# Mutating a minibinder against a Bacteroidota lipocalin-like protein

The target was a lipocalin-like domain-containing protein from Bacteroidota.

Target sequence: MNNKIRITIFVVVLFTFSVYNVNAQTVDKDDLIKKWYLDTYKIGVEKYPPSKKEKNDYILFKKDMTFISMSEGKKESGVWMLNTNGNYIMMTDDKREKVKAYIRTLTPEVLALCFDIKEIREVEICYKSNL

Starting binder sequence: MDDISEEQVERLMSFAARLERAVLRWRASGRGKSSLYRMLIRKGRRLARRITERIRERLRREEEQ

Structure prediction before any mutation:
Amino acid sequence: MNNKIRITIFVVVLFTFSVYNVNAQTVDKDDLIKKWYLDTYKIGVEKYPPSKKEKNDYILFKKDMTFISMSEGKKESGVWMLNTNGNYIMMTDDKREKVKAYIRTLTPEVLALCFDIKEIREVEICYKSNL
Amino acid sequence: MDDISEEQVERLMSFAARLERAVLRWRASGRGKSSLYRMLIRKGRRLARRITERIRERLRREEEQ
């Protein structure tokens, strides 16, 4: 009698976990491996263009799990890793400091990131690819 | 017509003020932060200036009406 109820609850819980896991993240690492040119900043409903000094800014994610960031004519480099469960890129610079970049949008042409830094967390940084 | 609410103005100006304070704290520490952190804070600082400029421009247009 009680065993039938316990078995039913256990099966429902297992089914729920299975459905949840199937609908998890579908971000593919290979979709990130390209050069992403800075296009737009978004904060709330407001959009802002890059400043003149940022017109050539980009992030290049490489297949060897390194990245290059061009910002105002200065190149920075480090390593990156995709966390599909959390839908973010972990970026680690040359001083071993880590920054999470949450993926808000990823298409063949668009990459929108929110960096987990208190001061800019509410800003969506939008990149475009020429492909 | 008013293109932006007072609430949105306060939210955006608060963001700009927080970014300016973060830059001052970083410079006052005298210690190197990650190059990625510095790059992102620099982007934030430039964005804060653009926000302030756009808000002032909208307010000036409002006064001309």
């Amino acid at each position: 009698m009680n065993n039938k109820i316990r078995i039913t609850i256990f099966v429902v819980v297992l089914f729920t976990f299975s459905v949840y896991n199937v609908n998890a993240q579908t971000v593919d690492k290979d979709d990130l491996i390209k050069k992403w040119y800075l296009d737009t900043y978004k904060i709330g409903v407001e959009k802002y263009p890059p400043s003149k000094k940022e017109k050539n800014d980009y992030i290049l994610f490489k297949k060897d799990m390194t990245f290059i960031s061009m910002s105002e004519g200065k190149k920075e480099s480090g390593v990156w890793m995709l966390n599909t469960n959390g839908n973010y890129i972990m970026m680690t610079d040359d001083k071993r400091e880590k920054v999470k970049a949450y993926i808000r949008t990823l298409t063949p042409e668009v990459l929108a990131l929110c960096f987990d830094i208190k001061e800019i967390r509410e800003v969506e940084i939008c990149y475009k690819s020429n492909l | 017509m008013d293109d932006i609410s007072e609430e949105q103005v306060e939210r955006l100006m608060s963001f700009a003020a927080r970014l300016e304070r973060a830059v001052l704290r970083w410079r006052a520490s005298g210690r190197g932060k990650s190059s990625l952190y510095r790059m992102l804070i620099r982007k934030g600082r430039r964005l804060a200036r653009r926000i302030t400029e756009r808000i002032r421009e909208r307010l000036r247009r409002e006064e001309e009406q």

All structures were computer models, and every effect on binding was predicted from them rather than measured.

## Mutant 1

The starting binder received arginine in place of Met1, leucine in place of Phe15 and glutamine in place of Lys43. Met1 had no lasting contact, and Phe15, in helix 1, lay against target Ile43, Glu122 and Val123. Lys43, in helix 2, hydrogen-bonded to target Tyr41 and formed salt bridges with Glu54 and Asp57.

This mutant was predicted to bind better and became the running best. Arg1 stayed free, Leu15 kept target Ile43 and Glu122, and Gln43 kept target Tyr41 without the salt bridges. A neutral amide may be cheaper to bury than lysine, although no mutation was tested alone.

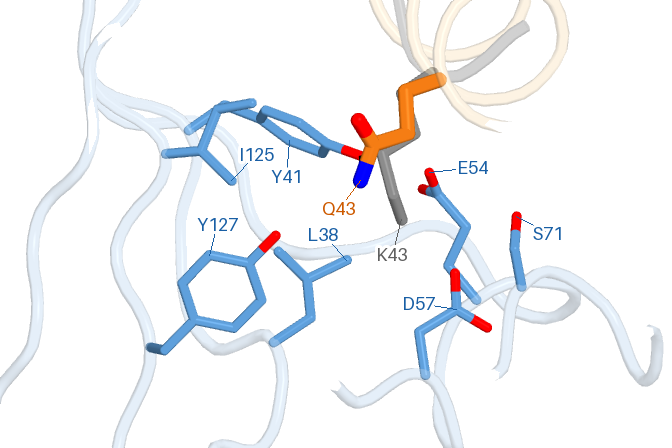
Glutamine (orange) in place of binder Lys43 (gray), with target residues including Tyr41, Glu54 and Asp57 in blue. Here and below, any dashes link polar atoms that lie close in one sampled model; some don't hold up in repeat predictions, and the text doesn't count them.

## Mutant 2

Helix 1 took tyrosine in place of Arg18 and asparagine in place of Arg25. The arginines had formed salt bridges with target Glu122 and Glu119, respectively.

The calculation disfavored the pair. Tyr18 leaned on target Glu119 and Asn25 found no stable partner, suggesting that this acidic loop is better met by positive charge.

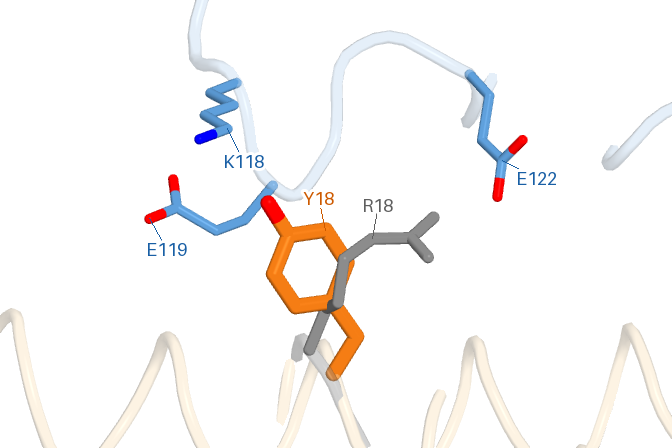
Tyrosine in place of binder Arg18, with target Lys118, Glu119 and Glu122.

## Mutant 3

The mutations were alanine in place of Leu12, phenylalanine in place of Leu19 and glutamine in place of Arg42. The leucines had touched target Ile43 and Ile120, respectively. Arg42 had lain along target Ser71, Glu72 and Lys74 and paired with Glu76.

Predicted binding was far worse. Phe19 reached target Glu119 and Ile120, but Ala12 and Gln42 disengaged. Losing both a nonpolar contact and a salt bridge plausibly accounted for the decline.

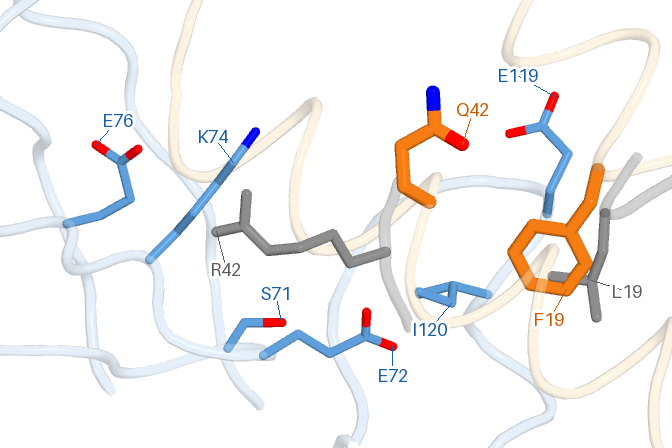
Glutamine in place of binder Arg42 and phenylalanine in place of Leu19, with target Ser71, Glu76, Glu119 and Ile120.

## Mutant 4

This mutant had isoleucine in place of Leu15, which touched target Ile43 and Glu122, and asparagine in place of Tyr37, which rested on target Glu97 and Ile117.

It was strongly disfavored. Ile15 kept the same partners, whereas Asn37 only grazed target Asp93 and Glu97. The missing ring was the more visible loss, though β-branched isoleucine may also have suited helix 1 less well.

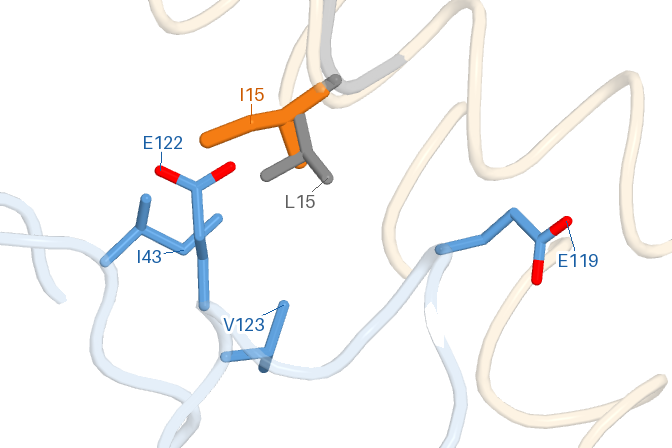
Isoleucine in place of binder Leu15, with target Ile43, Glu122 and Val123.

## Mutant 5

Valine in place of Ile4, a loop residue touching target Glu46, accompanied leucine in place of Tyr37, the neighbor of target Glu97 and Ile117.

The mutant was predicted to bind worse. Val4 lost its contact, while Leu37 retained both partners. The smaller side chains may have covered the target less fully.

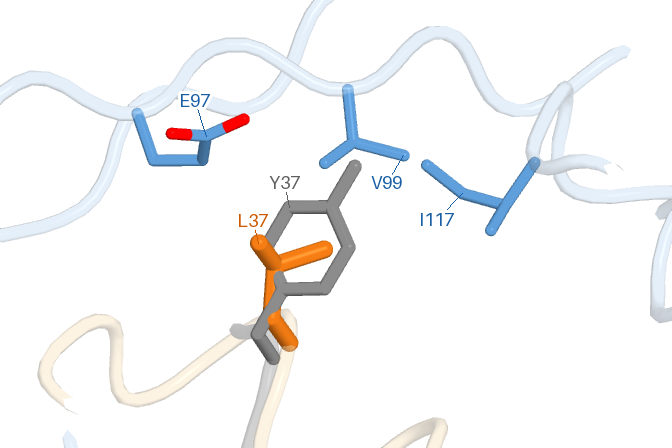
Leucine in place of binder Tyr37, with target Glu97, Val99 and Ile117.

## Mutant 6

Helix 2 received histidine in place of Ser35 and tyrosine in place of Leu47. Ser35 had touched target Glu76 and made a backbone hydrogen bond to Asp93. Leu47 had nestled among target Tyr41, Ile43, Tyr48 and Val123.

The calculation heavily disfavored this mutant. The binder could not be placed reliably, so its new contacts were unknown. Crowding by either larger side chain was one possible cause.

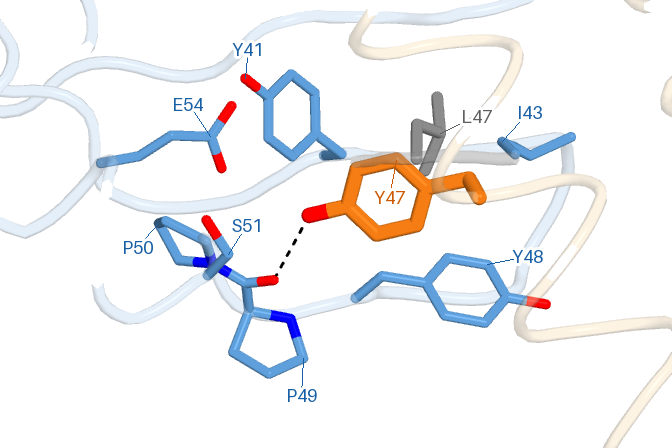
Tyrosine in place of binder Leu47, with target Tyr41, Ile43 and Tyr48.

## Mutant 7

The binder took proline in place of Ala17, arginine in place of Lys33 and proline in place of Gln43. Ala17 had no regular partner, Lys33 brushed target Lys95, and Gln43 hydrogen-bonded to target Tyr41.

Predicted binding was about the same, and the running best stood. Pro17 stayed off the target, Arg33 skimmed target Glu76 and Lys95, and Pro43 only skimmed target Tyr41 and Glu54. The hydrogen bond thus appeared dispensable. Proline usually disrupts helices, and the contacts did not explain why two were tolerated.

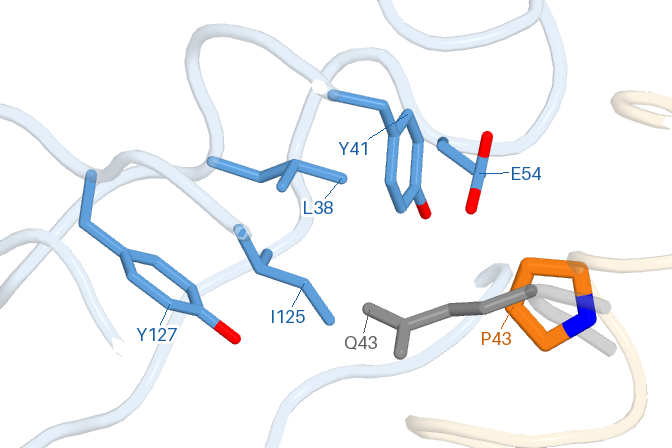
Proline in place of binder Gln43, with target Tyr41, Glu54 and Tyr127.

## Mutant 8

Tryptophan in place of Tyr37 came with isoleucine in place of Leu40. The tyrosine had covered target Glu97 and Ile117, and the leucine target Phe115 and Ile120.

The calculation showed no clear preference, and neither mutation was kept. Trp37 preserved both contacts, while Ile40 met target Val99, Phe115 and Ile117. A large ring and an aliphatic neighbor apparently served much as before.

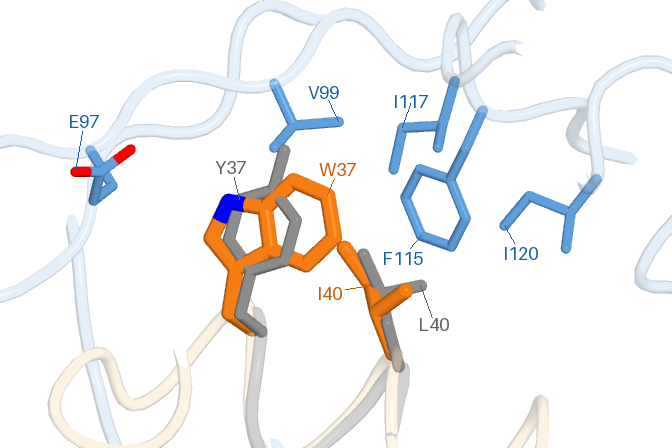
Isoleucine in place of binder Leu40 and tryptophan in place of Tyr37, with target Glu97, Val99, Phe115 and Ile117.

## Mutant 9

The mutations were leucine in place of Gln8, which had no lasting contact, and tyrosine in place of Ser34. This serine, in the loop between the helices, hydrogen-bonded to target Asp93 and touched Glu97.

The mutant was predicted to bind far worse. Leu8 scarcely reached target Glu46, and Tyr34 merely brushed target Lys95. Binder Trp26 also left target Ile117 and Glu119. The ring may have been too bulky for the serine's polar site.

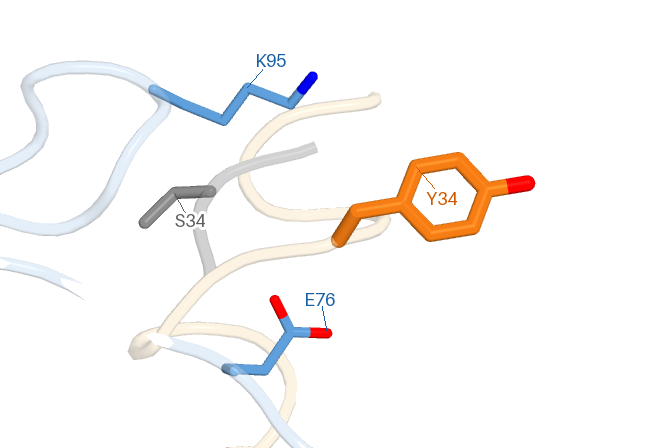
Tyrosine in place of binder Ser34, with the old binder overlaid on the new pose beside target Glu76 and Lys95.

## Mutant 10

This mutant combined glutamate in place of Arg38, which paired with target Glu76, and isoleucine in place of Leu40, which touched target Phe115 and Ile120.

Predicted binding was essentially unchanged, so the running best remained. Glu38 had no steady partner, while Ile40 kept both contacts and added target Ile117. Either the salt bridge mattered little or new packing offset its loss.

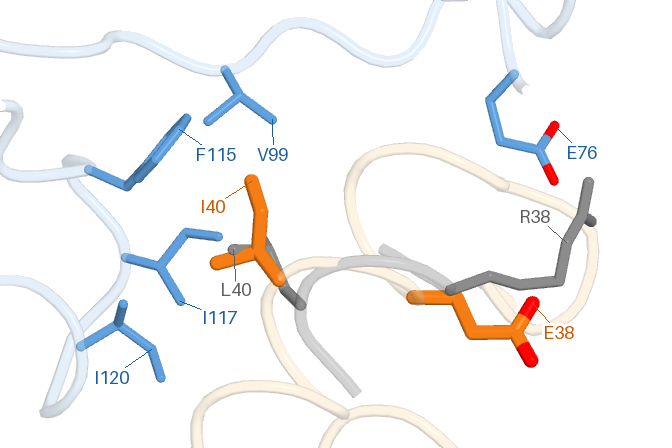
Isoleucine in place of binder Leu40 and glutamate in place of Arg38, with target Glu76, Phe115, Ile117 and Ile120.

## Mutant 11

The binder received tryptophan in place of Arg18, glutamate in place of Leu19 and leucine in place of Arg46. Arg18 had paired with target Glu122, and Leu19 had touched target Ile120. Arg46 had run along target Ser51, Lys53 and Glu54 and paired with Glu72.

The combination was strongly disfavored. Trp18 lay on target Glu119 and Ile120, hydrogen-bonding to the former's backbone, but Glu19 disengaged and Leu46 kept only target Glu54. Removing two salt bridges while adding negative charge near an acidic loop probably outweighed the gains.

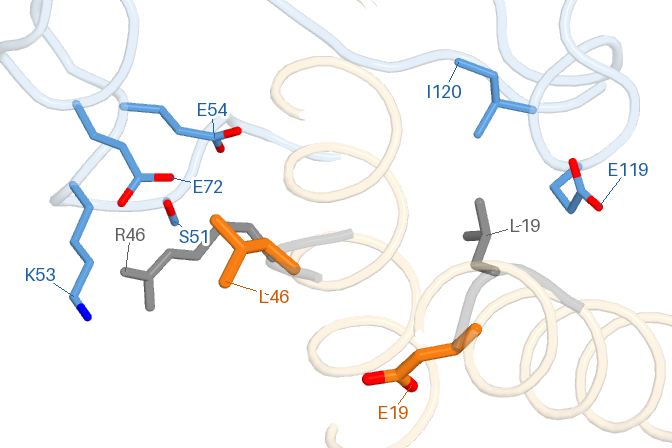
Leucine in place of binder Arg46 and glutamate in place of Leu19, with target Glu54, Glu72, Glu119 and Ile120.

## Mutant 12

Glycine in place of Lys33, which grazed target Lys95, accompanied glutamate in place of Arg46, the salt-bridge partner of target Glu72.

The mutant was predicted to bind worse. Gly33 still grazed target Lys95. The new glutamate hydrogen-bonded to target Ser51 and paired with Lys53, but sat close to Glu72. Repulsion there may have outweighed the new bonds, though glycine could also have loosened the loop.

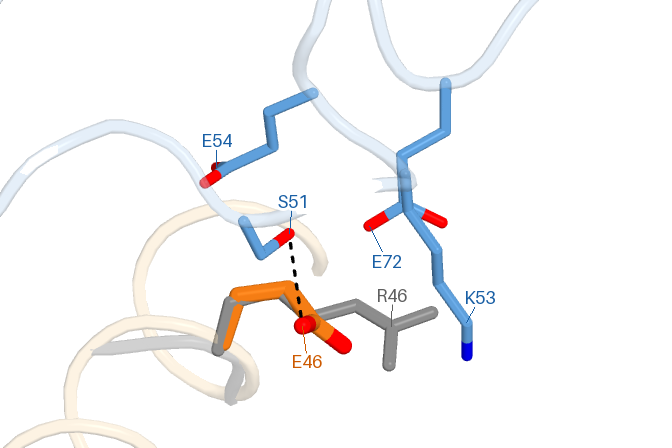
Glutamate in place of binder Arg46, with target Ser51, Lys53, Glu54 and Glu72.

## Mutant 13

The connecting loop took methionine in place of Arg31 and asparagine in place of Ser34. Arg31 had formed a salt bridge with target Glu97, and Ser34 a hydrogen bond with target Asp93.

The calculation disfavored the pair. Met31 made no lasting contact, and Asn34 lay against target Lys95 instead. The loop had lost both polar links, a likely reason for the decline.

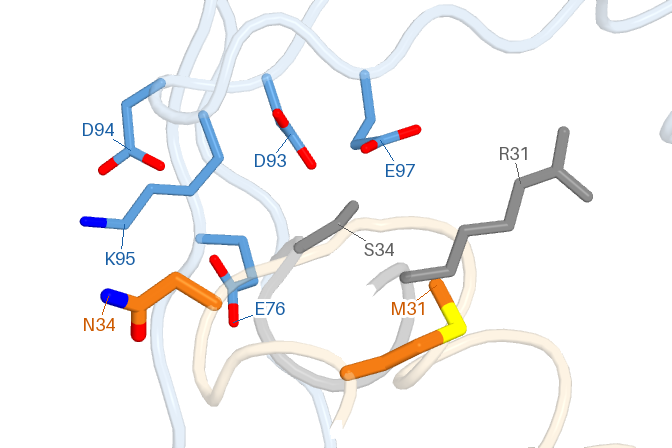
Asparagine in place of binder Ser34 and methionine in place of Arg31, with target Asp93, Lys95 and Glu97.

## Mutant 14

The mutations were leucine in place of Ile4, which touched target Glu46, and valine in place of Leu36. Early in helix 2, Leu36 had contacted target Phe67, Met91, Thr92, Asp93 and Val99.

This mutant was favored by the calculation and became the running best. Leu4 kept target Glu46, and Val36 settled against target Met91, Val99 and Phe115. Nearby, binder Ser35 gained a hydrogen bond to the backbone of target Ser77 and binder Tyr37 reached target Val99, while binder Ser34 lost its bond to target Asp93. The shorter valine may have let the helix seat differently, but its effect was not separated from that of Leu4.

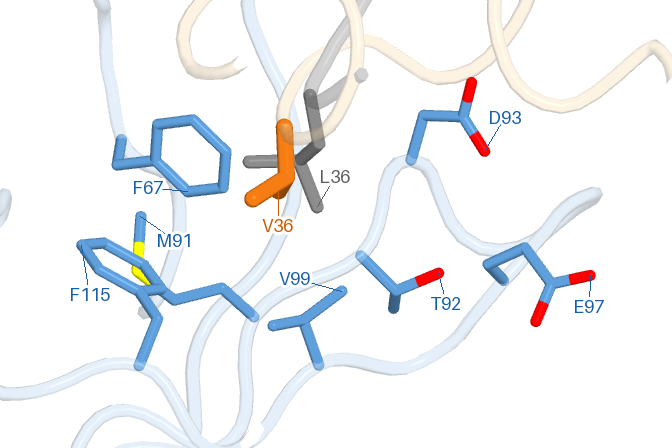
Valine in place of binder Leu36, with target Phe67, Met91, Val99 and Phe115.

## Mutant 15

The new running best received lysine in place of Arg18, arginine in place of Ala22 and methionine in place of Tyr37. Arg18 had paired with target Glu122, Ala22 had touched target Glu119, and Tyr37 had covered target Glu97, Val99 and Ile117.

Predicted binding was worse. Lys18 kept the salt bridge and Arg22 added one with target Glu119, but Met37 lost target Glu97. The added charge may not have made up for the missing ring.

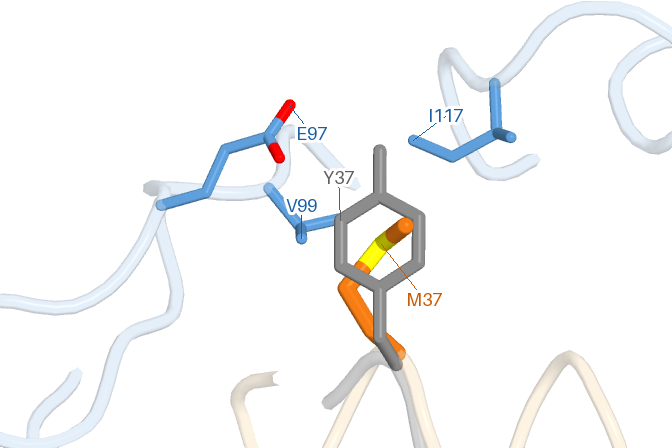
Methionine in place of binder Tyr37, with target Glu97, Val99 and Ile117.

## Mutant 16

Helix 2 took asparagine in place of Arg46 and phenylalanine in place of Arg54. Arg46 had paired with target Glu72, while Arg54 had paired with target Glu46 and rested on Tyr48.

The mutant was disfavored. Asn46 hydrogen-bonded to target Glu72 and Phe54 stayed on target Tyr48, but these neutral contacts were apparently poor substitutes for salt bridges.

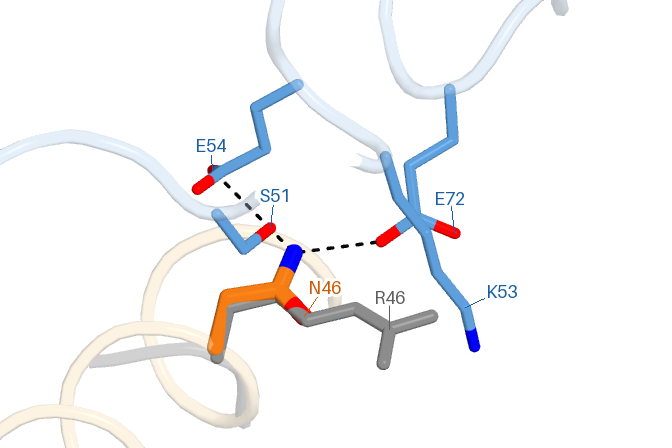
Asparagine in place of binder Arg46, with target Ser51, Glu54 and Glu72.

## Mutant 17

This mutant had phenylalanine in place of Tyr37, histidine in place of Arg38 and lysine in place of Arg46. Tyr37 had touched target Glu97, Val99 and Ile117, and the arginines had paired with target Glu76 and Glu72, respectively.

It was predicted to bind far worse. Phe37 lost target Val99, and His38 touched target Glu76 without a salt bridge. Lys46 kept its bridge but left target Ser51 and Lys53. Small losses may have accumulated, though the contacts did not clearly explain so large a drop.

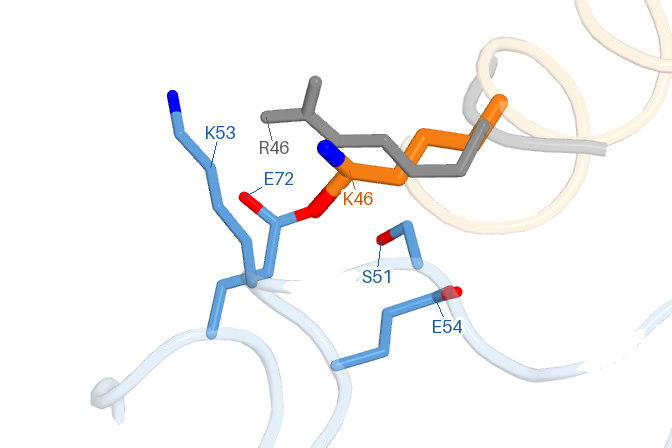
Lysine in place of binder Arg46, with target Ser51, Lys53, Glu54 and Glu72.

## Mutant 18

The mutations were asparagine in place of Ala22, isoleucine in place of Leu40 and phenylalanine in place of Leu47. Ala22 had touched target Glu119, Leu40 target Phe115, and Leu47 target Tyr41, Ile43, Tyr48 and Val123.

The calculation strongly disfavored the set. Asn22 hydrogen-bonded to target Glu119, Ile40 shifted to target Ile117, and Phe47 lost target Tyr48. Since Ile40 had been tolerated earlier, a poorly fitting ring at position 47 was a plausible cause, although those earlier mutants lacked Val36 and Asn22.

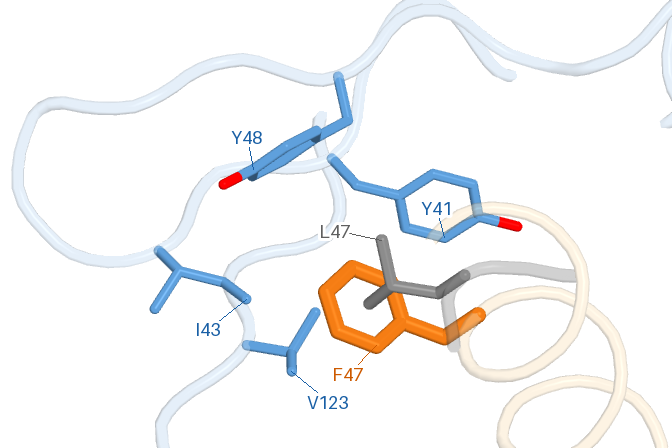
Phenylalanine in place of binder Leu47, with target Tyr41, Ile43, Tyr48 and Val123.

## What the target wants from a binder

The best design overall was mutant 14, which was predicted to bind far better than the start and had a confidently modelled interface. It carried Arg1, Leu15 and Gln43 from mutant 1, together with Leu4 and Val36.

Final binder sequence: RDDLSEEQVERLMSLAARLERAVLRWRASGRGKSSVYRMLIRQGRRLARRITERIRERLRREEEQ

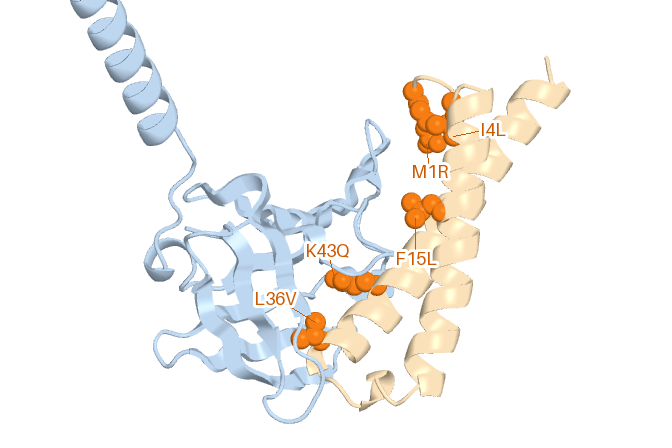
The final complex, with the target pale blue, the binder pale orange and side chains that differ from the start as orange spheres.

Because mutations always came in groups, preferences at single positions are inferences. The predictions favored a nonpolar face on binder helix 2. Val36, Met39 and Leu40 gathered around target Phe115, Leu47 and Ile51 lay against target Ile43 and Tyr48, and tyrosine or tryptophan at position 37 covered target Glu97 and Ile117. On helix 1, leucines at 12, 15 and 19 met target Ile43 or Ile120.

Around this face, the predictions favored arginines opposite the target's glutamates: binder positions 18, 25, 31, 42, 46 and 54 faced target Glu122, Glu119, Glu97, Glu76, Glu72 and Glu46, respectively. Every mutant that replaced binder Arg46 was disfavored, even with lysine, whereas positions 38 and 43 appeared more tolerant. The calculations argued against stripping those six arginines, enlarging Ser34 or Ser35, giving up the ring at position 37, or putting an aromatic side chain in place of Leu47.